Our target was the alkyl hydroperoxide reductase AhpD from Corynebacterium.

Target sequence: MENPKLRDLKQRIPHYAKSQQRNLEVLLNSSVLTPQQKWGCLLVSAALSKNAYLLKTIDAQSQKFLSDTAKEAALACIATMTLNNCGFRAKHWLGTDFEDVRFGLRNTVDLKPGISQADYEVWAIAASAINGCEQCIQAHSQTGQDEGLKIEQLWEAVKIASVISSLAQILHVHEVIDN

Starting minibinder: MSESEELFEKLSRLLAEGYDMDDDELVRQIAPFVGKDATEEDIREFVKKVWSGPNTHRIIRKFIRKIR

Predicted complex (target, then binder):
């Protein structure tokens, strides 16, 4: 059953973003990902997109689909992937002089996420898409495939990231300009 | 837990705690876990790769498969 907050959010999507409303509906009804994969991915994407209203709405709906353990893992994923996406993107941009430099920061969540590795990799791909790290998204795609994910499932994570980041931005813009 | 999963856990813990350890010391600490299954050169190459990019999980798994 759809949470009233989610129903309210859908009604607040402005007319110039109707395509994203339809994209959201398609993703919410899709069975390409398991419920835990999908809702952890939505939660991670909403958090990283930095829209409080969207995040509260997604968090409320996700409670049906995420165990306490899975929610803790998603929160850890947000923290870890933000650090990694920034660091490895910068390392790559710094160029070949930095190719062999050690990352040098503690990073345990990628190796022991507290949930299945496949589920974590779905979330990490979405995070890497939003934060912007070419090497990170490639690495998590490779690990996800090693753990049994299909290309369609990996692409679904990107679709979720894309739609959520778009909605987060336009809901913020609408709230500021029209209120 | 399988032997491969036990080794993955041991390497993961060591790498997490040794993020600022020099390569020589890390090679020395890994060697007992792998015994005769890997040369020092194999271990050194692994250490170099595992620190260079974001694909650490895959690099550890590949290393374990290579030596098993």

Every structure and every effect on binding here was computed, not measured.

## N55P+R58P

The N55P+R58P variant was predicted to bind less strongly than the starting design, which remained our baseline. Binder N55, in the loop before helix 4, had rested against target A139. R58, in that helix, had formed a hydrogen bond with target Q142 and a salt bridge with D146. Proline can supply neither bond and may distort a helix, but no reliable binding arrangement emerged to confirm that explanation.

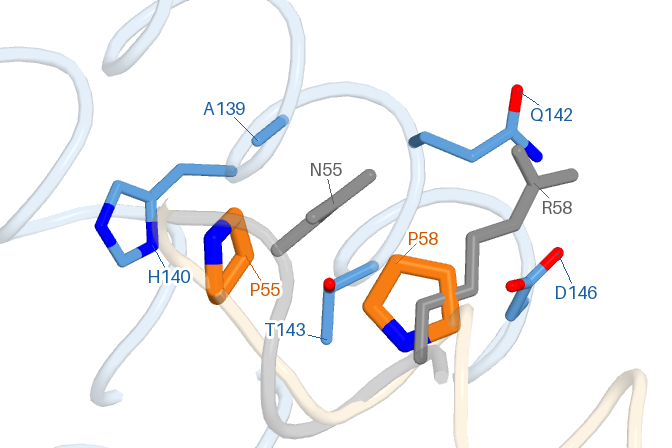
N55P and R58P near target A139, Q142 and D146, with old side chains in gray, new ones in orange and target residues in blue. In every panel, a dashed line is a polar contact in that particular model; only those that persist from model to model count as bonds in the text.

## G53S+H57V

G53S+H57V had a favorable predicted effect and became the baseline. Binder loop position 53 only grazed target F88, before and after. In helix 4, valine kept histidine's contacts with target L111, Q117 and T143, so a compact, nonpolar group may have suited that spot. Elsewhere, binder D20 gained a salt bridge to target R106 and W51 a backbone hydrogen bond to F103, while binder E9 lost its pairing with K112. We could not credit either substitution alone.

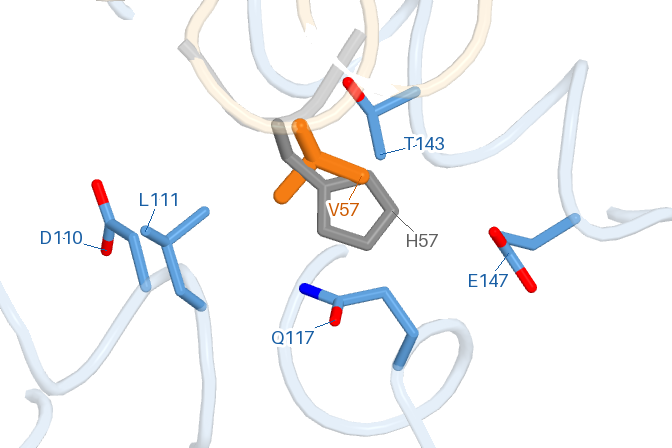
H57V beside target L111, Q117 and T143.

## W51F+R58I

W51F+R58I was predicted to be a weaker binder than the baseline, and was dropped. In helix 3, phenylalanine preserved tryptophan's contacts with target R102 and F103. Isoleucine at 58 lay against target Q142 and T143, but gave up the hydrogen bond to Q142 and the salt bridge to D146. Losing those polar bonds was the more visible explanation.

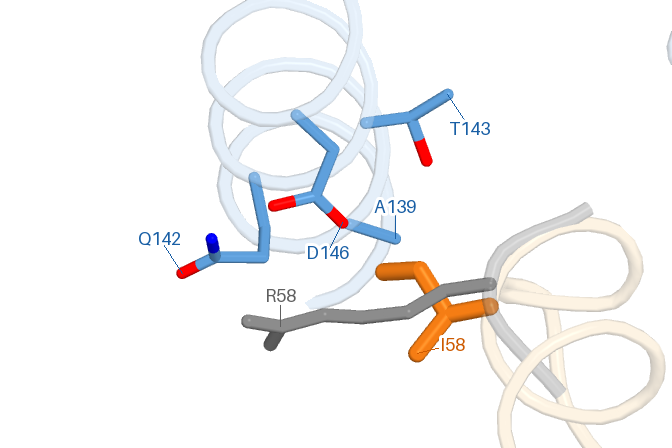
R58I beside target Q142, T143 and D146.

## P54G+V57A

The computed effect of P54G+V57A was severely detrimental, so the baseline stayed. Binder P54 had nestled against target F88, Q135 and A139, and V57 against L111, Q117 and T143. The variant had no dependable placement on the target. Both substitutions removed nonpolar surface, and glycine presumably loosened a loop that proline had stiffened.

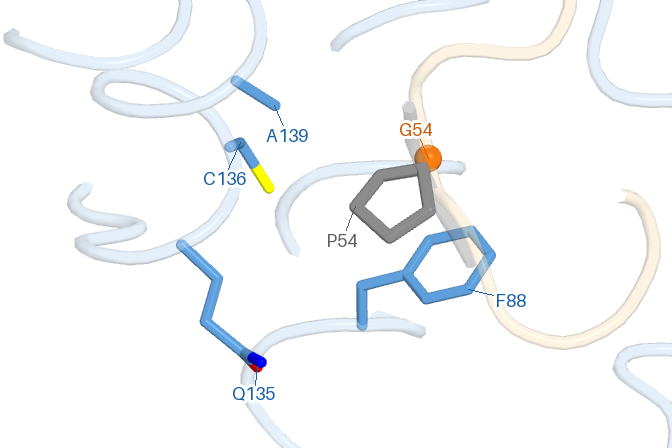
P54G near target F88, Q135 and A139.

## A16E+K48L

With A16E+K48L, predicted association was about on par with the baseline, and we kept neither substitution. In helix 1, glutamate reached target T108, which alanine had only brushed. In helix 3, leucine still touched target D100 but lacked lysine's salt bridge to it. Perhaps gain and loss cancelled, or perhaps neither mattered much.

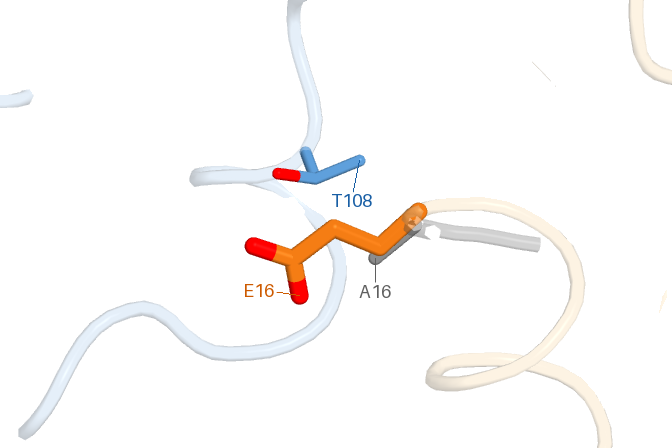
A16E beside target T108.

## A16V+Y19F

The A16V+Y19F variant was predicted to bind more strongly, and it became the baseline. Binder V16 settled against target T108. At loop position 19, tyrosine had touched target L105 and R106 and hydrogen-bonded to the N107 backbone. Phenylalanine lost that bond, but lay along R102, G104, L105 and R106, with its own backbone bonded to R102. Together, the nonpolar side chains seemed to fit this stretch better, even though binder D23 lost its salt bridge to R102.

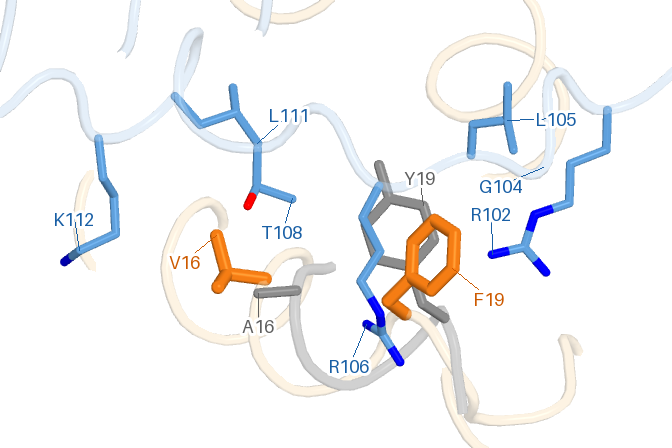
A16V and Y19F beside target R102, G104, L105, R106 and T108.

## S12D+V16A+S52G

S12D+V16A+S52G was strongly unfavorable in the prediction and was discarded. Binder position 12 went from skimming target L111 to skimming T108, and alanine at 16 touched R106 in place of T108. At the end of helix 3, glycine lost serine's contact with target D100 and its backbone hydrogen bond to K91. The whole binder shifted, also breaking the bonds from its D20 to target R106 and its W51 to F103. The smaller side chains may have left it poorly seated.

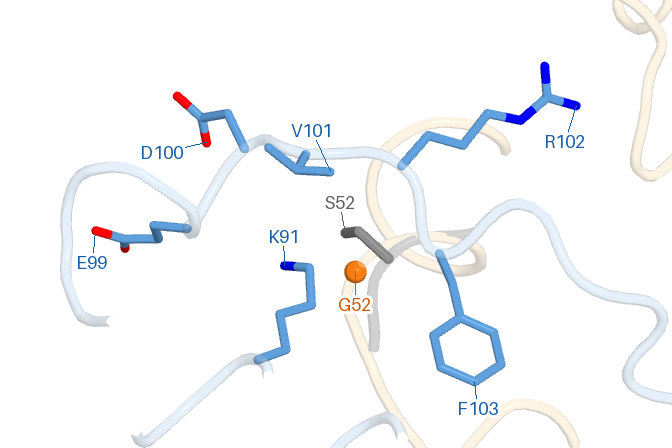
S52G near target K91 and D100.

## T56M

T56M gave a stronger predicted binder and became the baseline. At the start of helix 4, threonine had hardly reached target D110 and L111, whereas methionine packed against both, and against N107. Binder L15 and V16 also closed onto L111. With only one substitution, we could assign the credit: the long, flexible side chain apparently completed a nonpolar cluster around that target leucine.

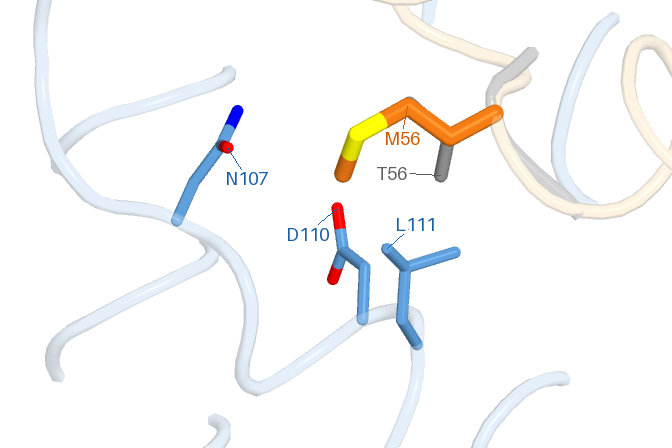
T56M beside target N107, D110 and L111.

## L15I+F19E

The modelled effect of L15I+F19E was detrimental, leaving the baseline unchanged. Isoleucine in helix 1 kept leucine's contact with target L111. Glutamate at 19 gained a salt bridge to target R106 and hydrogen bonds to N107 and T108, but surrendered phenylalanine's contacts with R102, G104 and L105. Charged groups are costly to strip of water, so the new bonds may not have repaid the lost aromatic packing.

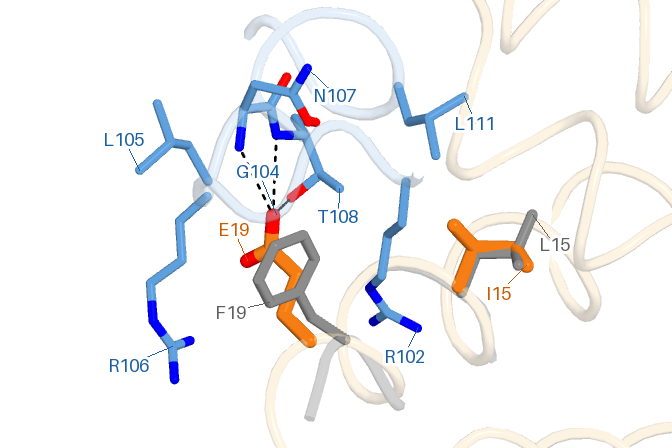
L15I and F19E beside target R102, G104, L105, R106, T108 and L111.

## S53A+I60D

For S53A+I60D, predicted association was heavily disfavored, and the baseline held. Binder position 53 remained at the fringe of target F88, and position 60, in helix 4, at the fringe of L111. Binder P54 lost contact with target A139, but the contacts hardly explained so large a drop. A charge near the nonpolar cluster was one possible cause.

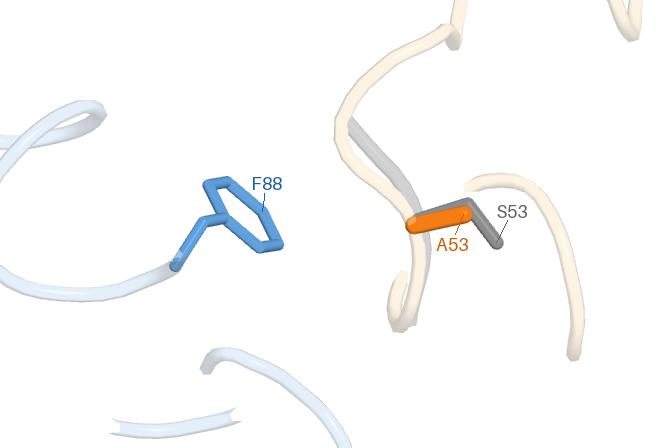
S53A near target F88.

## S52N+N55D

The S52N+N55D variant was expected to bind much less strongly, so we set it aside. Asparagine at 52 hydrogen-bonded to the target F103 backbone, abandoning serine's contacts with K91 and D100, while binder W51 lost its own bond to F103. Aspartate at 55 stayed against target A139 and bonded to T143, but binder R58 lost its salt bridge to D146. The new bonds seemed to come at the expense of more useful ones.

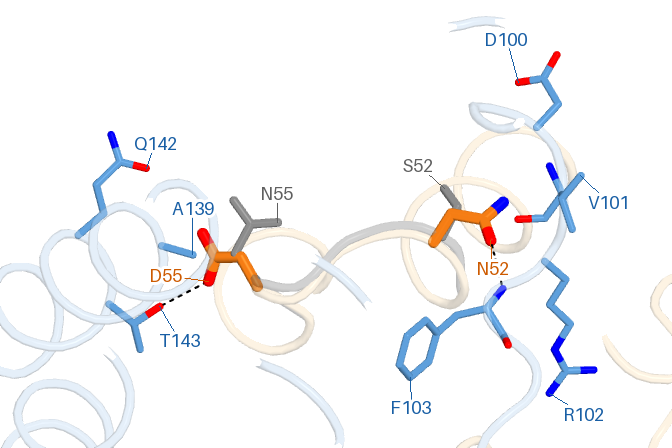
S52N and N55D near target D100, F103, A139 and T143.

## D20R+R58N+R61A

D20R+R58N+R61A had an unfavorable predicted effect and was not carried forward. In the loop after helix 1, arginine replaced aspartate's salt bridge to target R106 with a meeting of like charges. In helix 4, asparagine at 58 scarcely reached target Q142 and D146, and alanine at 61 lost arginine's salt bridge to E147. Each substitution removed a charge pair, though we could not separate their costs.

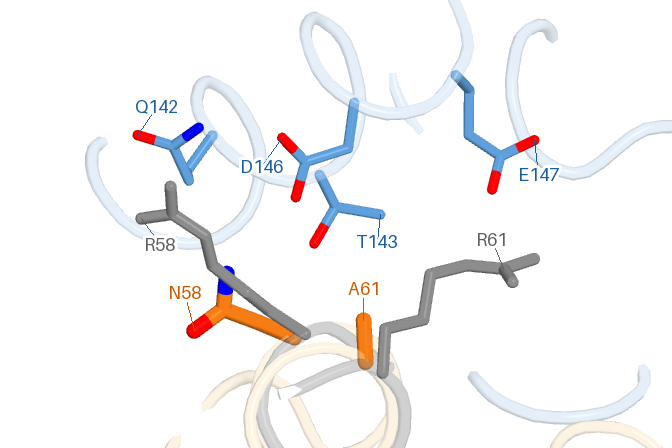
R58N and R61A near target Q142, D146 and E147.

## L15I+S53I

L15I+S53I was a weaker predicted binder, and the baseline stood. Binder I15 again touched target L111, and I53 made no more contact with F88 than serine had. Nearby, binder N55 found hydrogen bonds to target E121 and H140, while S52 lost D100, P54 lost A139 and R58 lost its salt bridge to D146. The branched residue may have disturbed the loop, but L15I could also have contributed.

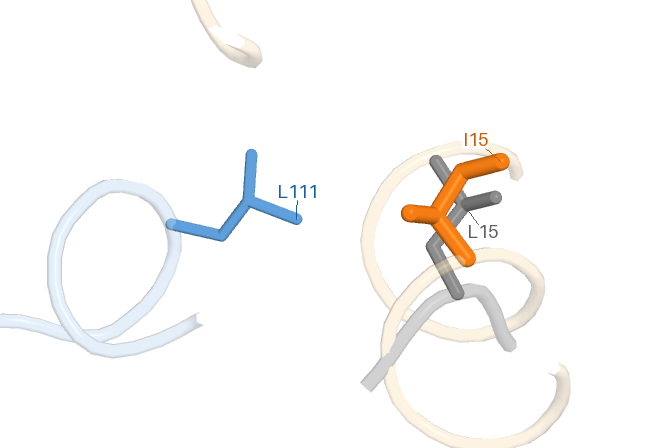
L15I beside target L111.

## F19W+R58Q

The computed effect of F19W+R58Q was sharply detrimental, and both substitutions were dropped. Tryptophan at 19 retained phenylalanine's contacts and added target T108. Glutamine at 58, though, lost arginine's bonds to target Q142 and D146, and binder S52 and P54 lost their holds on K91 and A139. Once again, replacing R58 accompanied a decline, although the larger ring may have shared the blame.

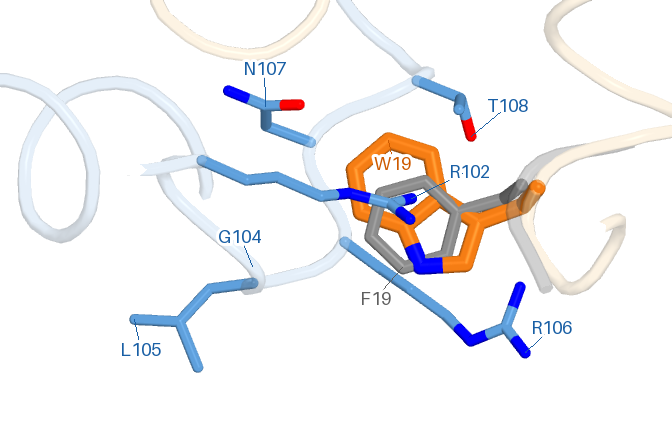
F19W along target R102, G104, L105, R106 and T108.

## S12K+R13D+I60V

With S12K+R13D+I60V, predicted association was favored over the baseline, and all three were kept. In helix 1, lysine at 12 lay against target L111 and K112, where serine had merely grazed L111. Binder R13 had made no lasting contact, but aspartate formed a salt bridge with target K112. Valine at 60, like isoleucine, stayed at the edge of L111. Added packing and a complementary charge plausibly explained the gain.

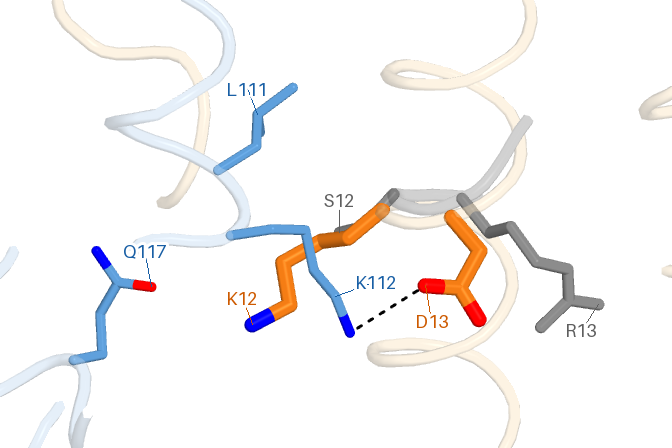
S12K and R13D beside target L111 and K112.

## What this target favors

That variant was the best overall, with a confidently modelled interface and far better predicted binding than the start. It carried S12K+R13D+A16V+Y19F+G53S+T56M+H57V+I60V.

Final sequence: MSESEELFEKLKDLLVEGFDMDDDELVRQIAPFVGKDATEEDIREFVKKVWSSPNMVRIVRKFIRKIR

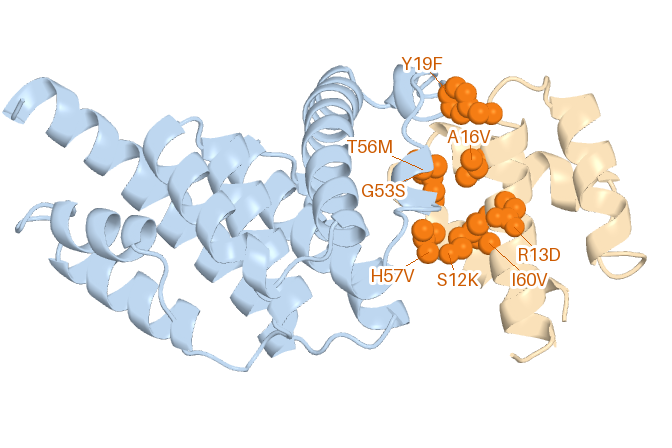
The final complex, with the target in pale blue, the binder in pale orange and side chains that differ from the start as orange spheres.

The predictions favored a nonpolar cluster around target L111, built from binder L15, V16, M56 and V57, with methionine at 56 the only substitution tested alone. They also favored phenylalanine at binder position 19 along target R102 to T108, and proline at 54 against target F88, Q135 and A139. Binder W51 and S52 supplied backbone hydrogen bonds to target F103 and K91.

Around that core, the predictions preferred complementary charges: acidic binder residues at 9 and 13 for target K112 and at 20 for R106, and arginines at 58 and 61 for target D146 and E147.

As for what to avoid, every variant that replaced binder R58, or altered S52, S53, P54 or N55, was predicted to bind less well. So were those placing an acidic residue at 19 or 60. All of these involved several substitutions, so treat them as cautions about those positions rather than separate verdicts on each.